Target, a DUF3888 domain-containing protein from Paenibacillus lycopersici (possibly a single domain of it): MLLLLLLPHMEHELAKGYADVLKSPPMLYPYYVDVVNTERLNGFRGFSLRIVLDAVPTVGPHIAVGEDKFTFDISPIADVKLVRYEHVKGPDPSSFPPNYKDLLK

Starting binder, a nanobody: QVQLQESGGGLVQPGGSLRLSCAASGSNFSEYILGWYRQPPGKQREWVATINRNGRTGYADSVKGRFAISRDNAKNTVYLQMNDLKPEDTAVYYCNANYGGSNSWGQGTQVTVSS

The predicted pose of the binder on its target:
């Protein structure tokens, strides 16, 4: 599945995007990622794939901390280009179980 | 704010089955990522299963192949079918709903697996 190709790129961006609010980088699991859209680029015989993903990063025992969107272009040789990263929401500290609030700065 | 209420817990013998239900009140149920967590006696809360908005699921290794999470958006309900139950599955089971990084939790339902 192409998601395994993208996870390292997404985790890299999430580490940067959450650096001011989390003590450690969040983790991203495949089942917390939705493919929102896919599009073929560049015609019939060769194409890049544009993929839009909605991700819910987590901390600790899979506690959701936010929602972020990614747009990637993937070339036929599996080169990955980040087209857009958007932090949509979160974190919401009041929604954490009591013993896990220490994960926030 | 969504409110969650679990039901279906109880006492069951090893090898038995239970189905947990979690009813949600409030709007936007179809937009939530839903999950089940559990807290065994004397341990911290641990993840069991997740179902995302499009029905994609994930399971902890300890329950994979025995438990099944499902959702019914028309009934605002998430389920956990638990088969081949073991004493190690004894815990309080919590329903979780997540929207935009904001988590809601149920009060929990006790599952006890004992001879």
């Amino acid at each position: 599945m192409l998601l395994l190709l993208l996870l390292p790129h997404m985790e890299h961006e999430l580490a940067k995007g959450y650096a001011d609010v989390l003590k450690s980088p969040p983790m991203l699991y495949p089942y917390y990622v939705d493919v929102v859209n896919t599009e073929r680029l560049n015609g019939f015989r060769g194409f890049s794939l544009r993929i839009v993903l909605d991700a819910v990063p987590t901390v600790g025992p899979h506690i959701a901390v936010g929602e972020d969107k990614f747009t990637f272009d993937i070339s036929p040789i599996a080169d990955v280009k980040l087209v857009r990263y958007e932090h949509v929401k979160g974190p919401d500290p009041s929604s954490f179980p009591p013993n896990y609030k220490d994960l926030l700065k | 704010q969504v409110q969650l209420q679990e039901s279906g817990g109880g006492l069951v013998q090893p090898g038995g089955s239970l189905r947990l239900s979690c009813a949600a009140s409030g709007s936007n149920f179809s937009e939530y990522i839903l999950g089940w967590y559990r807290q065994p006696p004397g341990k911290q809360r641990e993840w069991v299963a997740t179902i995302n908005r499009n029905g994609r699921t994930g399971y902890a290794d300890s329950v994979k192949g025995r438990f099944a999470i499902s959702r019914d958006n028309a009934k605002n309900t998430v389920y956990l079918q638990m088969n081949d139950l073991k004493p190690e599955d004894t815990a309080v089971y919590y329903c979780n709903a997540n929207y935009g990084g904001s988590n809601s939790w149920g009060q929990g339902t006790q599952v006890t697996v004992s001879s």

The site combined an aromatic patch (Tyr31, Tyr32), acidic strand residues (Asp34, Asp54, Glu67), a loop from Pro61 to Gly66, and a stretch from Val88 to Tyr100. The nanobody engaged it through its CDR loops and framework. All structures and binding effects here were model predictions, and experiments might show otherwise.

Numbering runs sequentially along each chain, not by an antibody scheme. Each candidate was made from the incumbent, the best design so far. Mutated residues belong to the binder, and the residues they contact belong to the target.

Candidate 1 combined Arg53Thr and Asn103Thr. In CDR2, Arg53 had formed salt bridges with Asp34 and Asp54; in CDR3, Asn103 had hydrogen-bonded to the Ala64 backbone and Ser95. The pair produced weaker predicted binding. Thr53 offered a hydrogen bond to Asp34 instead of salt bridges, Thr103 lost Ala64, and the binder's Ser102 released Asp92. Either mutation could have been responsible.

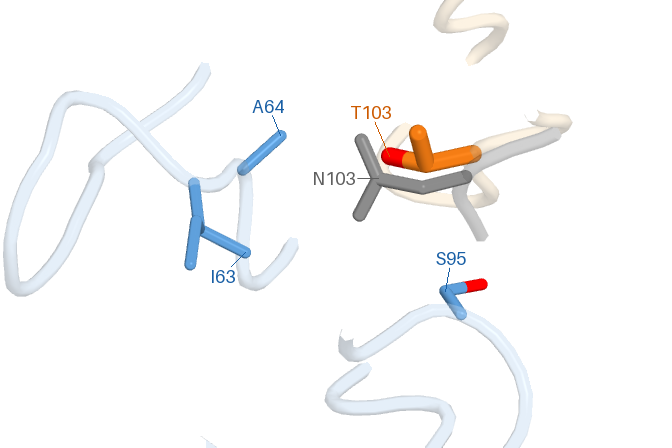
Asn103Thr near target Ile63, Ala64 and Ser95, with the old side chain gray, the new one orange and target residues blue. Throughout, dashed lines are the polar contacts of just the one model drawn; the text goes by what most predictions agree on, which may be fewer bonds.

Candidate 2 paired Asn52Leu, at a CDR2 residue hydrogen-bonded to Asp34, with Gly100Arg, at a CDR3 residue grazing Glu67 and Lys89. Carrying these, the nanobody was predicted to be a weaker binder than the incumbent. No reliable pose emerged, although leucine could not have supplied asparagine's side-chain hydrogen bond.

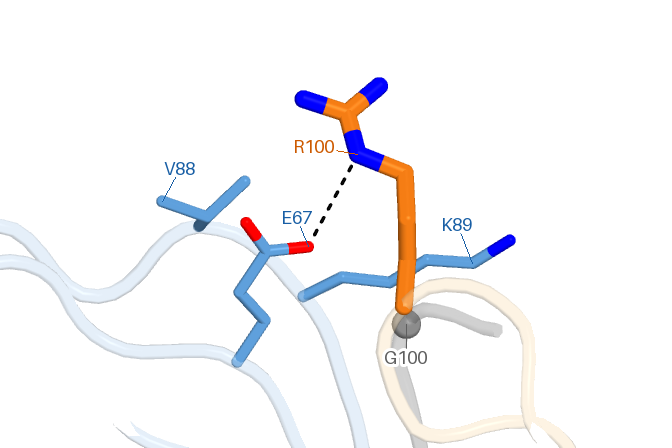
Gly100Arg near target Glu67, Val88 and Lys89.

Candidate 3 introduced Gly101His in CDR3, where glycine had brushed Ala64 to Gly66, Asp92 and Ser95. Predicted binding stayed level. Histidine rested against Gly66 and Lys89 and hydrogen-bonded to Glu67 and the Asp92 backbone, gains perhaps offset by the loss of glycine's flexibility.

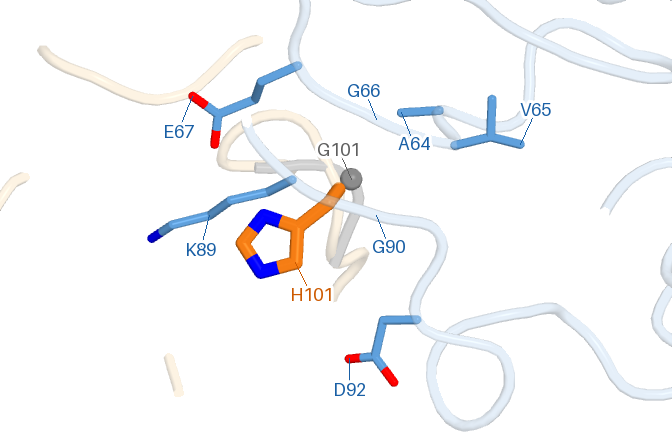
Gly101His near target Gly66, Glu67, Lys89 and Asp92.

Candidate 4 carried Arg56Phe and Asn103Lys. Arg56, in CDR2, had lightly touched Leu3, Pro30, Tyr31 and Val33, while Asn103 bridged Ala64 and Ser95. Predicted affinity was greatly diminished, and the complex could not be modelled with confidence. Lysine may have been too long for asparagine's niche, but its effect could not be separated from phenylalanine's.

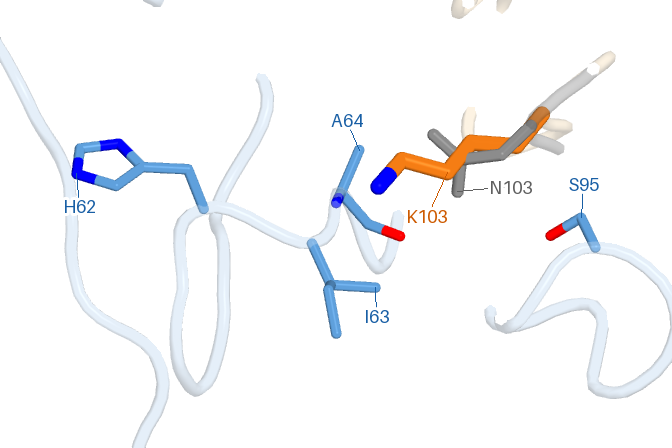
Asn103Lys near target Ile63, Ala64 and Ser95.

Candidate 5 joined Gly100Gln, at the glycine beside Glu67 and Lys89, to Ser102Tyr, at a CDR3 serine hydrogen-bonded to Asp92. The result was essentially unaltered predicted binding. Glutamine made only glancing contact, while tyrosine lay against Asp92 and Ser95, possibly compensating for the lost hydrogen bond.

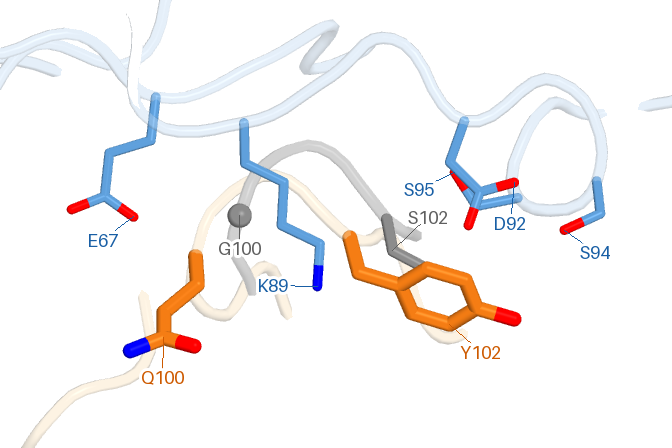
Gly100Gln and Ser102Tyr near target Glu67, Lys89, Asp92 and Ser95.

Candidate 6 tested Thr57Ala at a CDR2 residue that scarcely reached Tyr31. In the model, this binder was about as strong as the incumbent. Alanine made no lasting contact, suggesting that the threonine had contributed little.

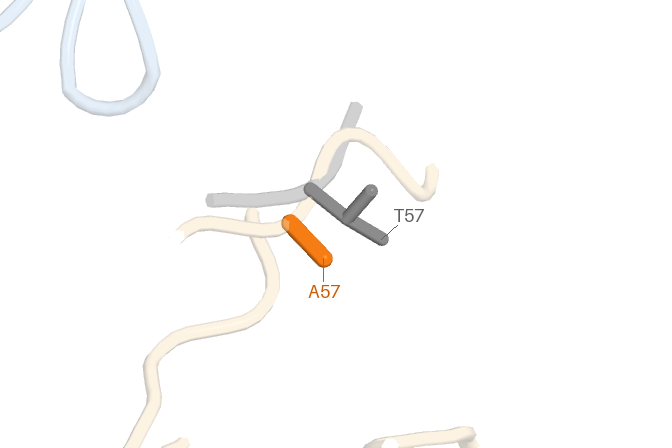
Thr57Ala, with no target residue close enough to be drawn.

Candidate 7 combined Arg56Gly with Tyr99Arg. Arg56 had skirted the region around Tyr31, and Tyr99, in CDR3, had grazed Lys89. Predicted binding rose, and this design became the incumbent. Gly56 only brushed Tyr31 and Arg99 found no stable partner, although the binder's Asn103 gained a hydrogen bond to Ser95. The contacts did not clearly explain the improvement.

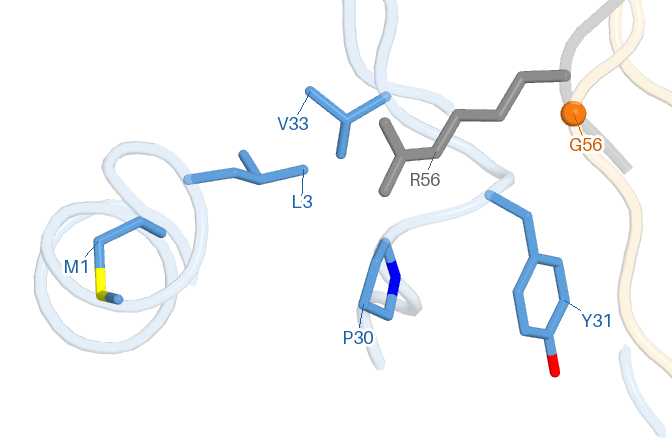
Arg56Gly near target Leu3, Pro30, Tyr31 and Val33.

Candidate 8 applied Asn103Phe alone to the residue linking Ala64 and Ser95. Predicted affinity fell far below the incumbent's. The ring packed against Ile63 and Ser95, but asparagine's hydrogen bonds vanished, as did the bond from the binder's Trp105 to the Ser95 backbone. Together with the threonine and lysine variants, this suggested a need for asparagine's particular polar geometry.

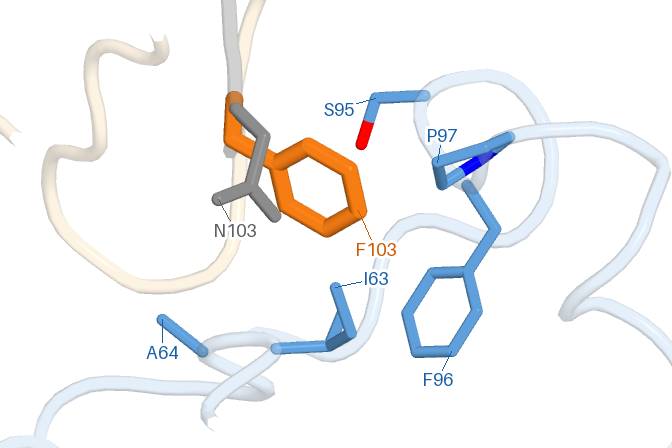
Asn103Phe near target Ile63, Ala64, Ser95 and Pro97.

Candidate 9 paired Gly56Val, at the glycine near Tyr31, with Asn98Ser, at a CDR3 residue resting on Ala64. These produced no appreciable change in predicted binding. Valine settled against Tyr31 while serine drew back from Ala64, and the binder's Asn52 switched its hydrogen bond from the Tyr31 backbone to Asp34. Small gains and losses may have cancelled.

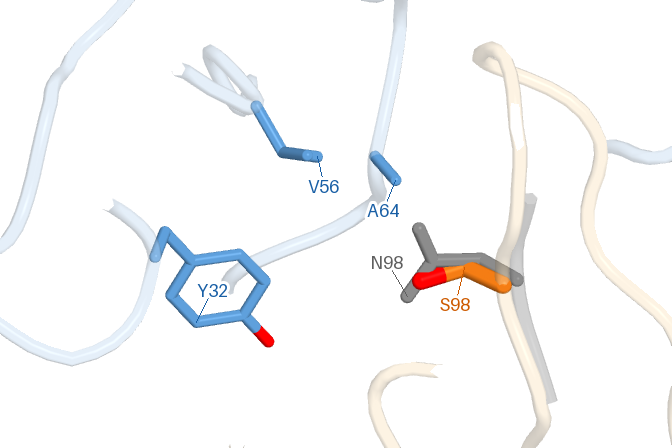
Asn98Ser near target Tyr32, Val56 and Ala64.

Candidate 10 placed Gly101Phe where glycine had skimmed Ala64 to Glu67, Asp92 and Ser95. Carrying it, the nanobody was predicted to bind much more weakly. Like histidine, phenylalanine touched Lys89 and made a backbone bond with Asp92, but it could not hydrogen-bond to Glu67. Bulk without that polar compensation probably suited this space poorly.

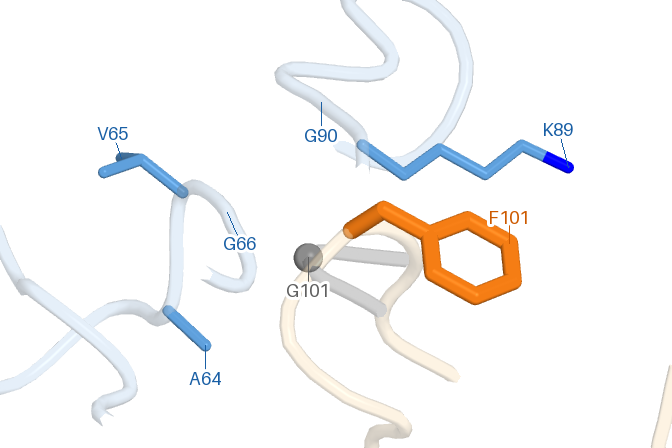
Gly101Phe near target Ala64, Val65, Gly66 and Lys89.

Candidate 11 carried Thr50Ile and Arg53Asp, both in CDR2. Thr50 had nestled against Tyr31 and Tyr32, hydrogen-bonding to the latter, and Arg53 had paired with Asp34 and Asp54. Predicted binding dropped sharply, and the pose was uncertain. Aspartate would be expected to repel the acidic patch and isoleucine lacked the hydroxyl, so both may have contributed.

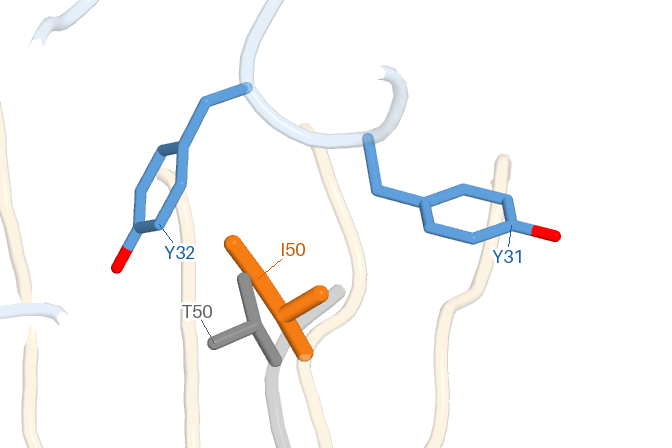
Thr50Ile near target Tyr31 and Tyr32.

Candidate 12 combined Asn98Ala, at the residue against Ala64, with Gly100Tyr, at the glycine edging Glu67 and Lys89. Predicted affinity improved, making this the incumbent. Ala98 hardly reached Ala64, but the new tyrosine lay across Glu67, Val88 and Lys89, with its backbone hydrogen-bonded to Glu67. The binder's Arg53 also gained a salt bridge to Glu67. The ring plausibly covered surface that glutamine had not, although neither mutation was tested alone.

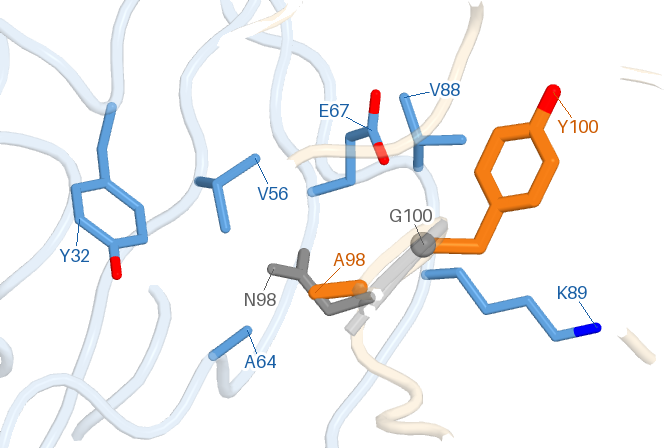
Asn98Ala and Gly100Tyr near target Ala64, Glu67, Val88 and Lys89.

Candidate 13 joined Thr57Pro, at the threonine near Tyr31, to Gly101Asn, at the glycine lying loosely between the Ala64 and Asp92 loops. The pair produced far weaker predicted binding. Proline had no steady contact. Asparagine met Val65 and Lys89 and hydrogen-bonded to Gly90 and Ser95, but the binder's Arg53 lost its salt bridges to Asp54 and Glu67. Either proline's rigidity or crowding at position 101 could have shifted the loops.

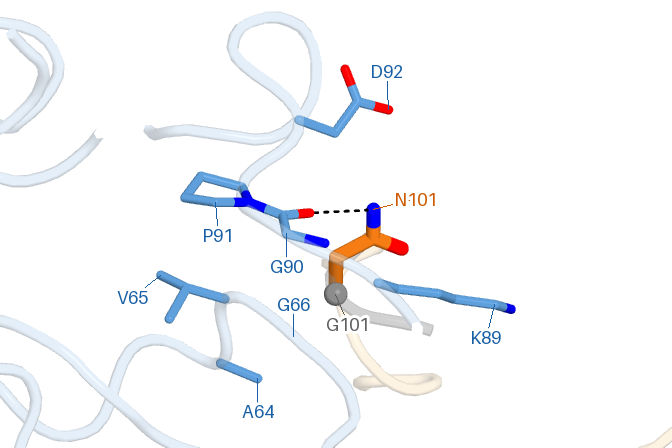
Gly101Asn near target Val65, Lys89, Gly90 and Asp92.

Candidate 14 introduced Asn54Thr at a CDR2 residue hydrogen-bonded to Asp34. This nanobody was predicted to be the stronger binder and replaced the incumbent. Threonine engaged Asp34 through both side chain and backbone, perhaps because its shorter side chain let the loop sit closer.

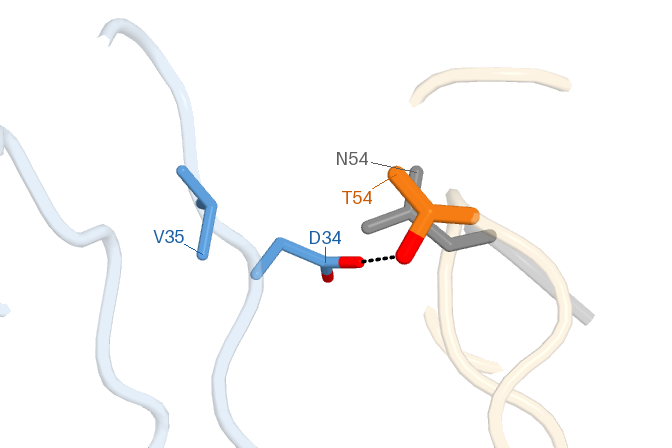
Asn54Thr near target Asp34 and Val35.

Candidate 15 tested Gly58Met at a CDR2 glycine in faint contact with Tyr31. Predicted binding dropped. Methionine packed against Tyr29 and Tyr31, but the binder's Trp47 and Thr50 lost their packing against Tyr31, suggesting that the new contact displaced more useful ones.

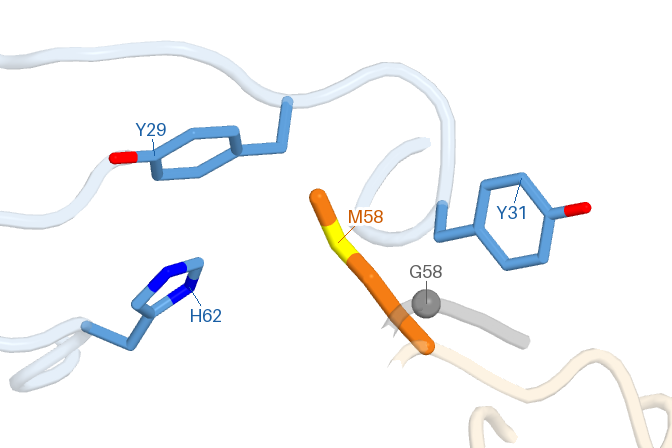
Gly58Met near target Tyr29, Tyr31 and His62.

Candidate 16 paired Ile33Thr with Thr50Val. Ile33, in CDR1, had lain against Tyr32 and Val56, while Thr50 held Tyr31 and Tyr32. Predicted affinity was diminished. Thr33 no longer reached Val56, and Val50 kept its packing but lacked the hydrogen bond to Tyr32. Either loss might have accounted for the decline.

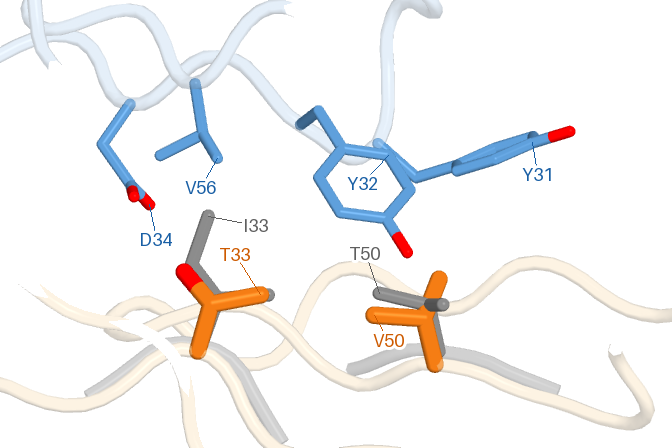
Ile33Thr and Thr50Val near target Tyr31, Tyr32 and Val56.

The best design overall was candidate 14, carrying Asn54Thr, Arg56Gly, Asn98Ala, Tyr99Arg and Gly100Tyr. Its interface was modelled with confidence, and its predicted binding was far stronger than the starting nanobody's.

Final binder: QVQLQESGGGLVQPGGSLRLSCAASGSNFSEYILGWYRQPPGKQREWVATINRTGGTGYADSVKGRFAISRDNAKNTVYLQMNDLKPEDTAVYYCNAARYGSNSWGQGTQVTVSS

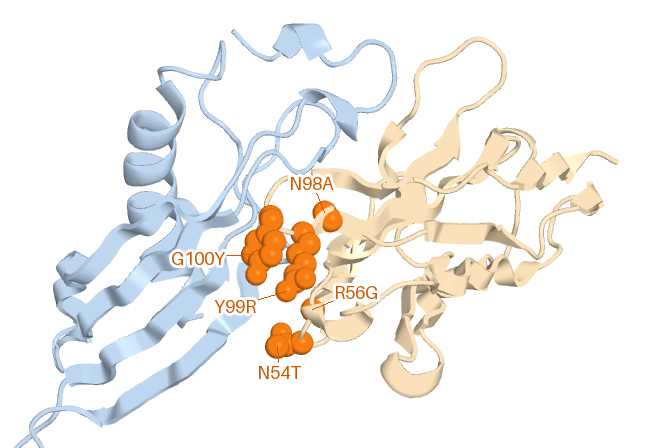
The final complex, with the target pale blue, the binder pale orange and side chains differing from the start as orange spheres.

For the target's acidic patch, the predictions favored hydrogen-bond donors and positive charge: the binder's Asn52, Arg53 and Thr54. Against the target's Tyr31, Tyr32 and Val56, they favored hydrophobic Ile33 and the hydroxyl of Thr50. In CDR3, they favored an aromatic residue at position 100, over the target's Glu67, Val88 and Lys89, and asparagine at 103, between its Ala64 and Ser95. Several of these preferences rested on paired mutations. The framework residues Tyr37, Gln44, Trp47 and Trp105 also carried the interface but were never varied.

The binder changes to avoid, according to the predictions, were loss of positive charge at position 53, replacement of Asn103, and large nonpolar side chains at 58 or 101. Added contacts appeared to help only when they left the existing hydrogen bonds, salt bridges and packing largely intact.